The target is a transcriptional antiterminator from Bacillota, or possibly one domain of it.

Target sequence: MRPLSLELRLQLLQESGQISPEVAELTRWILKRVEERYGIAVTEENGAMFTTHLAVALQRLRSGEAIDQMLAEGLAEVKAYPEEWAFVNEVVAGEAGRRLGVTVPEAEIGFLAAHLITLVRPDGP

Starting binder sequence: MIKRFQRPFPLKGGSIEVEIVLDRAASERSLFRKYLALEYFEKFFGETEELRKAKRAAREWLEEKRQ

Predicted complex (target, then binder):
């Protein structure tokens, strides 16, 4: 089932117990920051995967289940986009530290950055 | 050619869809980032037949572009 909106998607993830209320709220905050920083609208159509990735990653960090490995080639790819890399490090990881008390490993930053780059730099079908 | 990896993301009492769209005409870098997304969801969902097929397609198309 595909939700009609990102808000409904987040509500379903929260109500199902996949993410906590704090994680859901942080995810909403981050989506707003992405819209502001990159001048785009983040919707169910373009942002379902990024939103789901972000929400579940933040929840895993709270549970101590962070992914700690990413291919070196993958890290090199995302680090070639310094603005998006910096956004994930400074905004996403920084606020996760403030609100959730978690440290975001480089691999999680890398995977989030890969998805953010895809979202804000669309290469059509 | 477009391949869609579409997977129900499990919820308590149901599921929501996630989708990764692979486009053979996309740039090498764009396609590689899609491959990274598949890698992430494999770590989360575990390996499935649909995911295995999508990753194979992405690898084949990436190799094609690198030649």

All structures and outcomes described here are computational predictions, and none comes from a binding experiment.

The first mutant, E19D, scores below the starting design, which remains the reference for comparison. Glu19, on the binder's second strand, forms a salt bridge with target Arg2, and the shorter aspartate keeps it. Binder Phe41 loses contact with target His53, but nothing at the mutated site explains the drop.

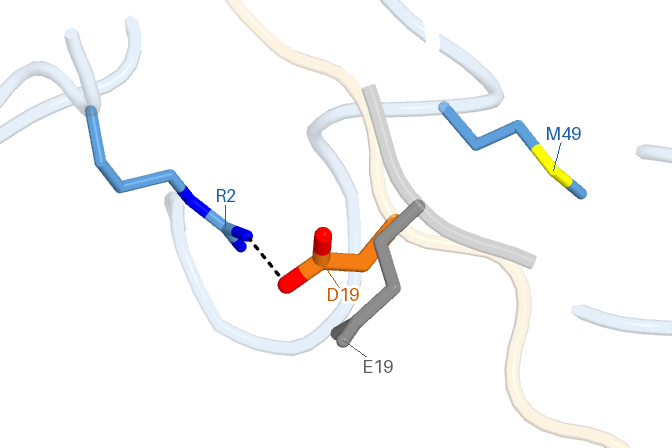
E19D beside target Arg2 and Met49, with the old side chain in gray, the new one in orange and target residues in blue. Here and below, any dashes link polar atoms that lie close in one sampled model; the text follows the consensus of the predictions, so the two can differ.

E39K, in the binder's first helix, also scores below the reference. Glu39 only grazes target Phe111, and lysine finds no lasting partner, so the local contacts leave the cost of reversing this charge unexplained.

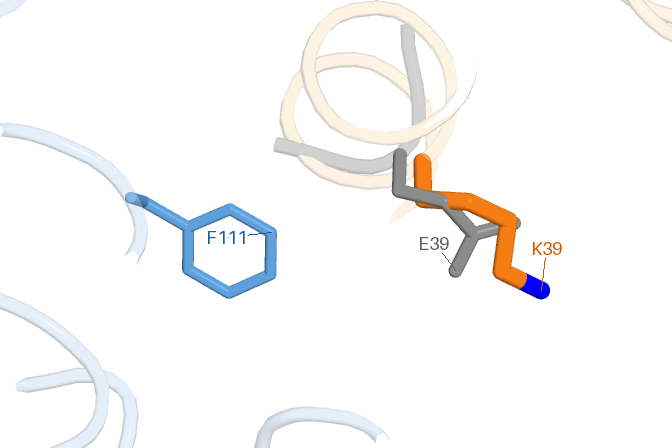
E39K with target Phe111.

With I16W, the design scores far below the reference. Ile16, on the second strand, fits against target Pro3, Arg9, Leu12 and Leu13, whereas the mutant cannot be placed on the target with confidence. The indole ring is probably too large for this site.

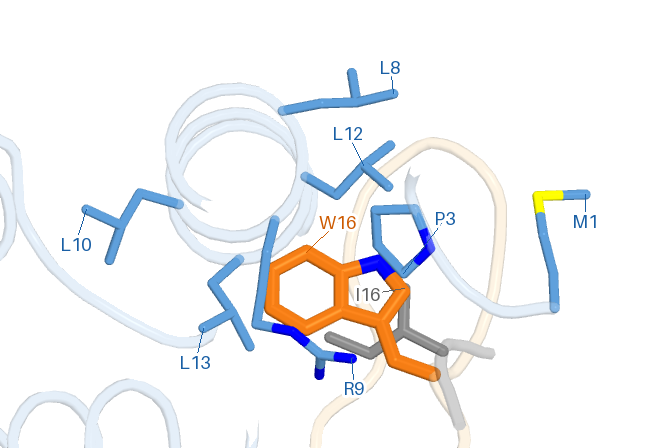
I16W laid onto the reference pose, among target Pro3, Arg9, Leu12 and Leu13.

The double mutant F32K and K34S scores far below the reference. In the first helix, Phe32 lies against target Glu73, Gly74 and Glu77, and Lys34 against target Thr118. No reliable complex is predicted for the mutant. Losing a flat ring over the glycine may matter, but the two mutations cannot be judged separately.

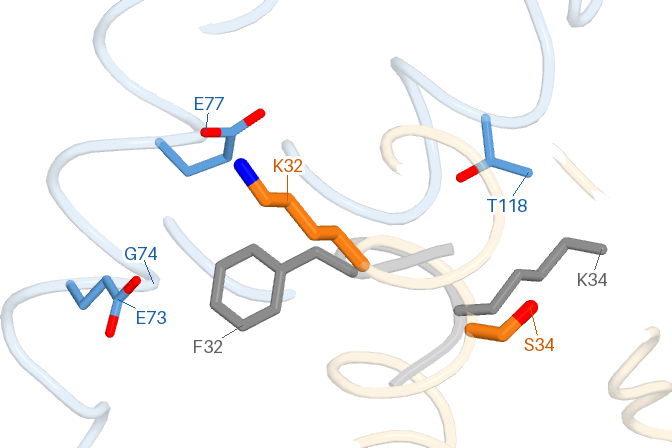
F32K and K34S with target Glu73, Gly74, Glu77 and Thr118.

D23W, on the second strand, scores far below the reference. Asp23 has no persistent contact with the target, yet the tryptophan mutant lacks a convincing binding mode. The contacts offer no explanation, though an effect on the binder's own fold is possible.

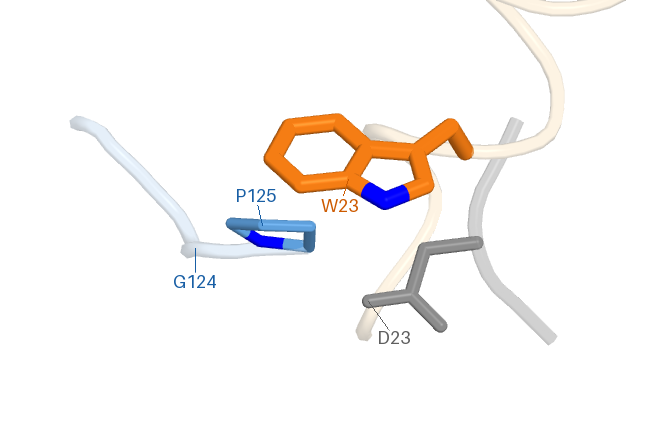
D23W superimposed on the reference pose, near target Gly124 and Pro125.

F44Q scores far above the reference and takes its place. Phe44, in the first helix, rests on target Val56 and Arg60. Glutamine still lies against Arg60 and adds hydrogen bonds to it and to the backbone of target Ala57, suggesting that this site rewards a polar group able to pair with both. Binder Ala37, Glu39 and Tyr40 also gain packing contacts, while residues 10 to 12 of the binder give up some of their interactions.

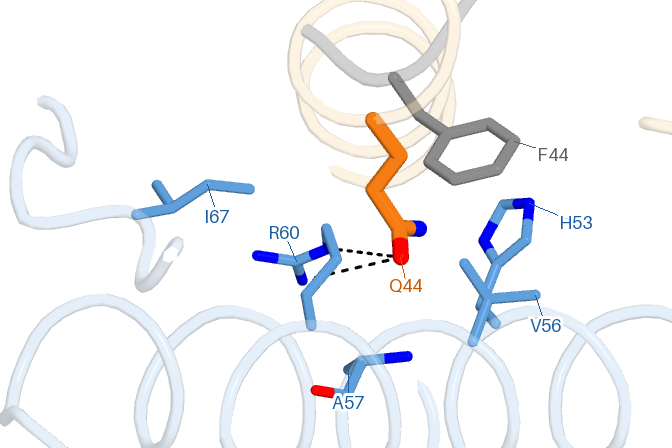
F44Q with target Val56, Ala57 and Arg60.

In the second helix, R66F scores far below the new reference. Arg66 forms a salt bridge with target Glu73, which phenylalanine cannot do, and the mutant's position on the target is uncertain. The charge pair may help to hold this helix in place.

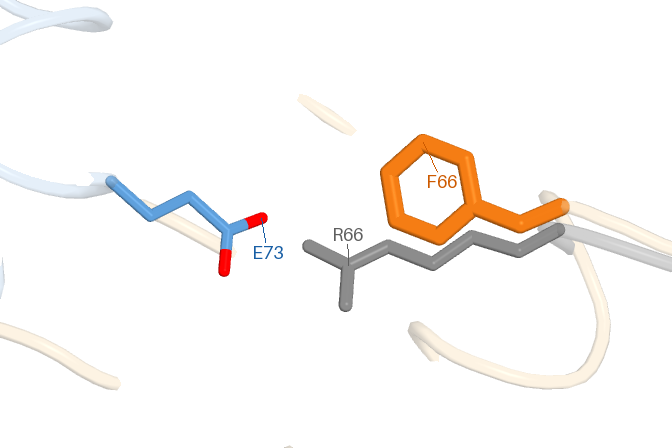
R66F overlaid on the reference pose, beside target Glu73.

Y40H scores below the reference. From the first helix, Tyr40 touches target His53, Ile67, Phe111, Leu112 and His115 and hydrogen-bonds to Arg60 and Glu108. Histidine keeps the bond to Glu108 and adds one to His115, but no longer reaches Ile67, Leu112 or Arg60. The smaller ring seems to fill the site only partly.

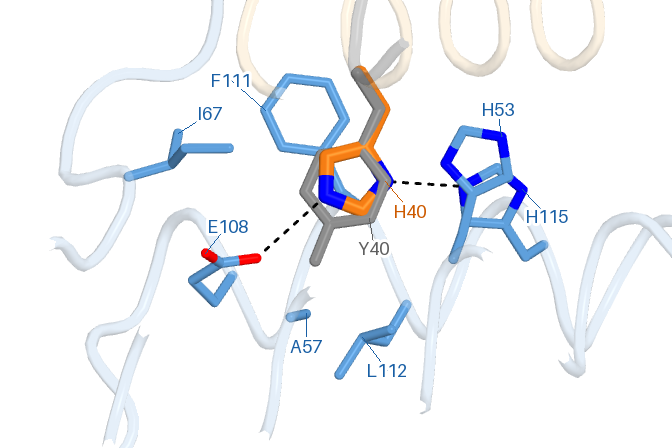
Y40H among target His53, Ile67, Glu108, Phe111 and His115.

Together, P10I and Q44K score far below the reference. Position 10, on the first strand, only brushes target Gln18 with either side chain. Lys44 gains a salt bridge to target Glu108, but gives up glutamine's bond to the Ala57 backbone and brings a positive charge close to target Arg60, which also loses its hydrogen bond to binder Tyr40. Repulsion is a plausible cause, although the loss of proline may contribute.

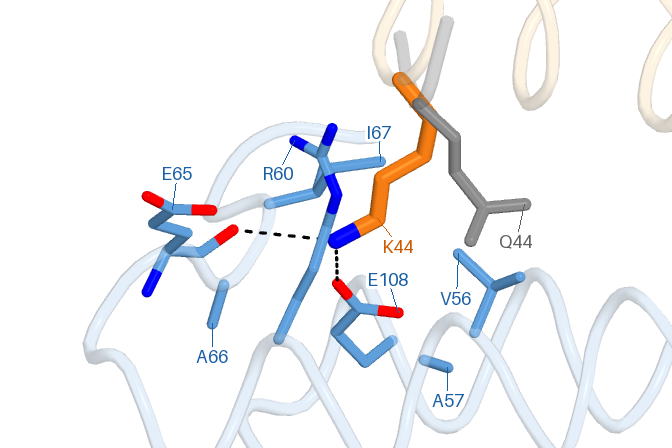
Q44K with target Ala57, Arg60, Glu65 and Glu108.

The mutant F41H scores above the reference and is carried forward along with F44Q. Phe41, in the first helix, leans on target His53, and histidine keeps that contact while adding a hydrogen bond to it. Binder Gln44 also gains a bond to the backbone of the same target residue. A ring that can both pack and hydrogen-bond appears to suit this polar neighbor.

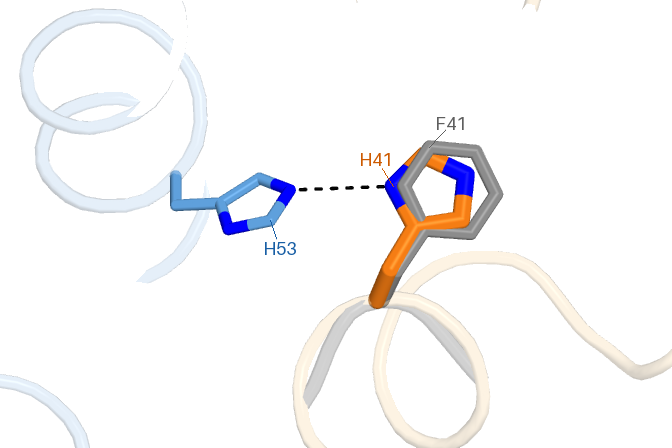
F41H beside target His53.

A37I scores about level with the reference and is not kept. Ala37, in the first helix, contacts target Met49 and His115, and isoleucine extends to Thr118 as well. Binder Leu11 meanwhile loses contact with target Leu12, Leu13 and Ser16, which may offset any gain.

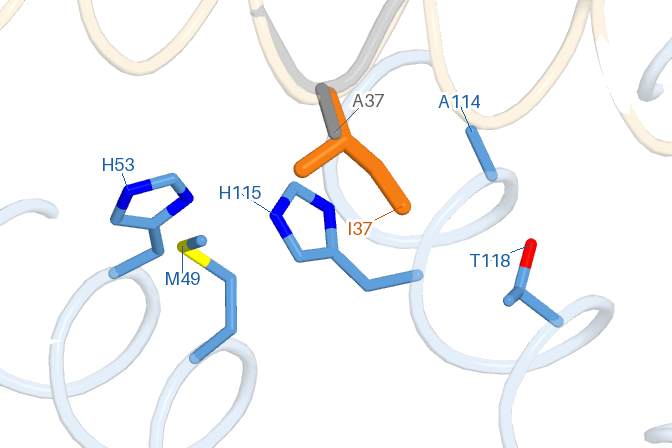
A37I with target Met49, His115 and Thr118.

With Y40E, the score falls far below that of the reference. Glutamate forms a salt bridge with target Arg60 and a hydrogen bond with His115, but of tyrosine's packing partners it retains only Phe111. It also sits near the like charge of target Glu108. The new ion pair apparently cannot make up for this repulsion and the missing ring.

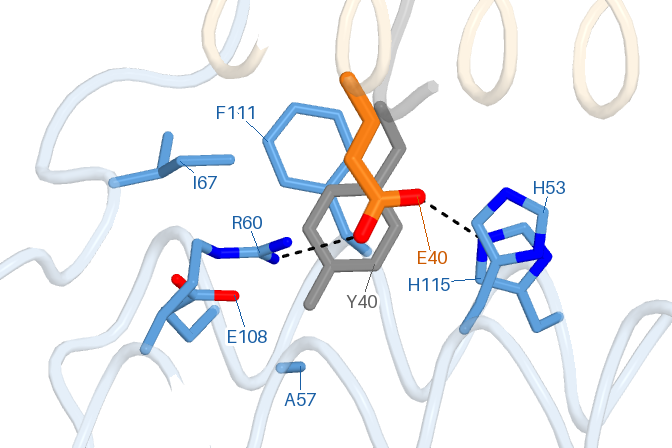
Y40E with target Arg60, Glu108, Phe111 and His115.

At the same position, Y40A likewise scores far below the reference. Alanine touches only target Phe111 and makes neither of tyrosine's hydrogen bonds. Since no charge is introduced, losing the large polar ring seems sufficient for a steep drop, consistent with the milder effect of histidine.

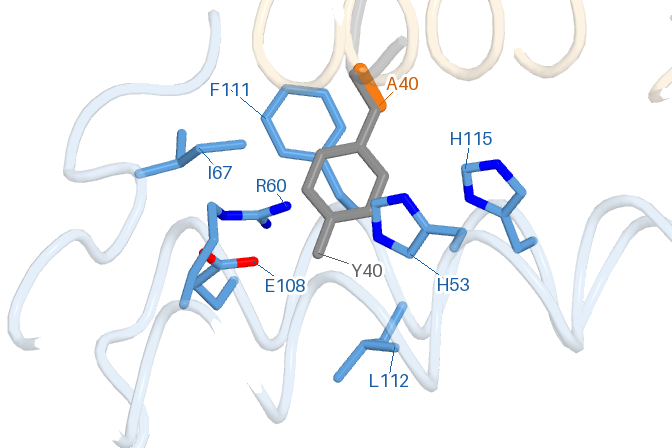
Y40A among target His53, Arg60, Glu108, Phe111 and Leu112.

E19Q scores far below the reference. In this background Glu19 makes only glancing contact with target Arg2 and Met49, yet its neutral counterpart leaves the binder with no dependable pose. The negative charge may matter, but such faint contacts do not account for so large an effect.

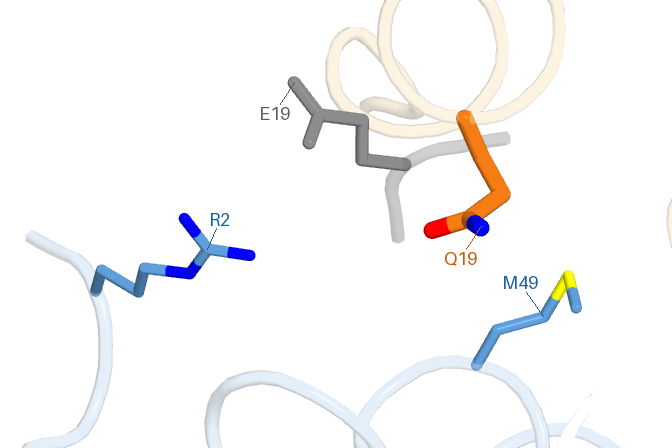
E19Q laid onto the reference pose, with target Arg2 and Met49.

The pair R7L and F9V, both on the first strand, scores above the reference and replaces it. Neither Arg7 nor Phe9 holds a steady target contact in the preceding reference. In the mutant, Leu7 skims target Met49 and Val9 sits against target Thr52. The backbone of binder Pro10 regains a hydrogen bond to target Gln18, and binder Val18 and Glu19 pack against target Met49 and Arg2, respectively, although binder Leu11 loses contacts. The strands may settle more favorably, but neither mutation can be credited alone.

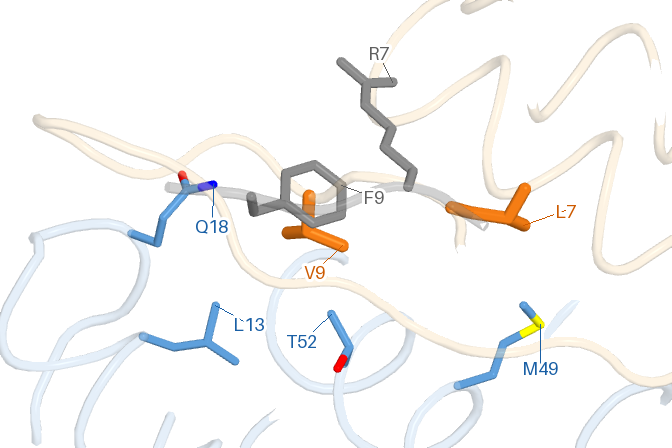
R7L and F9V with target Leu13, Gln18, Met49 and Thr52.

Made in this new background, E19D scores on a par with the reference, and Glu19 stays. Both acids lie against target Arg2 and form a salt bridge with it. Given the earlier drop with the same mutation, tolerance of the shorter side chain seems to depend on the rest of the binder.

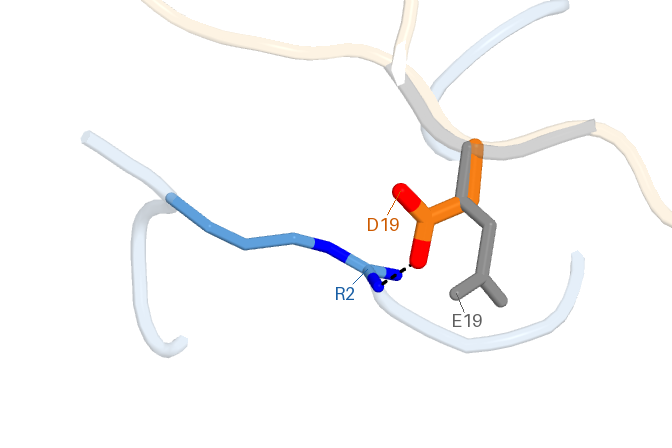
E19D beside target Arg2.

L11V leaves the score essentially unchanged and is not adopted. Leu11, on the first strand, now rests only on target Ser16, and valine does the same, so leucine's extra length appears to add little here.

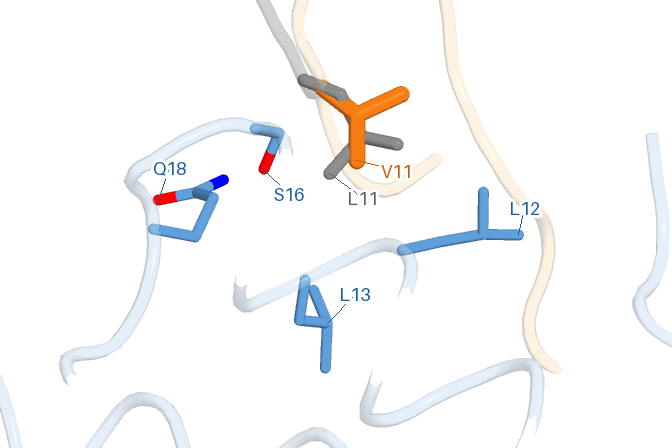
L11V with target Leu12, Leu13, Ser16 and Gln18.

The mutant L36F scores about the same as the reference, which is retained. Leu36, in the first helix, contacts target Met70, Gly74, Phe111 and Ala114. Phenylalanine trades Ala114 for Leu71, while binder Phe32 loses touch with target Gly74. The larger side chain seems to redistribute the packing without improving it.

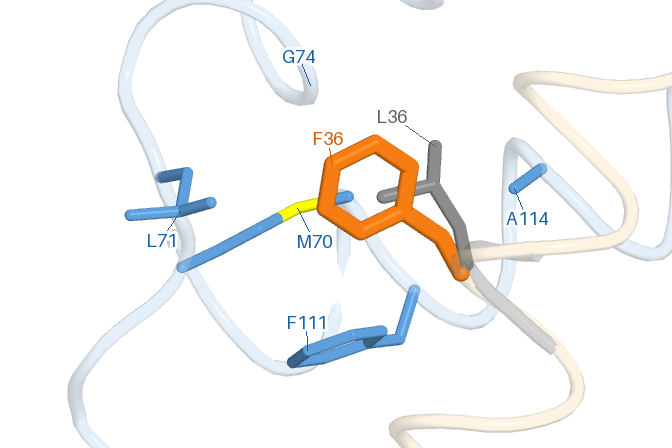
L36F among target Met70, Leu71, Gly74, Phe111 and Ala114.

The best design overall carries R7L, F9V, F41H and F44Q. It scores far above the starting design, and its interface is predicted with confidence.

Final binder sequence: MIKRFQLPVPLKGGSIEVEIVLDRAASERSLFRKYLALEYHEKQFGETEELRKAKRAAREWLEEKRQ

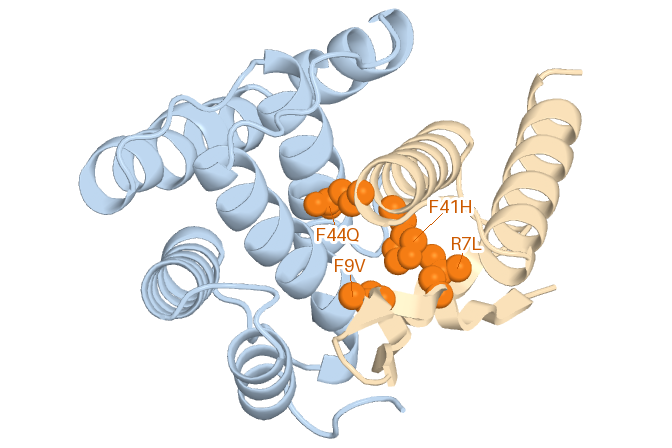
The whole final complex, with the target in pale blue, the binder in pale orange and the side chains that differ from the start as orange spheres.

For this target, the predictions favor a binder whose first helix combines packing with uncharged hydrogen-bonding groups. Tyrosine at position 40 spans the site lined by target His53, Phe111 and His115 while bonding to Arg60 and Glu108. Histidine at 41 pairs with target His53, and glutamine at 44 with target Arg60 and the nearby backbone. Position 36 accepts leucine or phenylalanine, and position 37 alanine or isoleucine. Binder Phe32 covers target Gly74, and binder Arg29 and Arg33 form salt bridges with target Glu77, though none of these is tested alone.

On the binder's strands, the predictions favor isoleucine over tryptophan at 16, an acidic residue at 19 near target Arg2, and Leu7 together with Val9, with either leucine or valine at 11. They argue against shrinking Tyr40 or making it acidic, neutralizing Glu19, and placing tryptophan at 23, lysine at 39 or phenylalanine at 66. Lysine at 32 or 44 is also suspect, although the evidence for each comes only from a double mutant.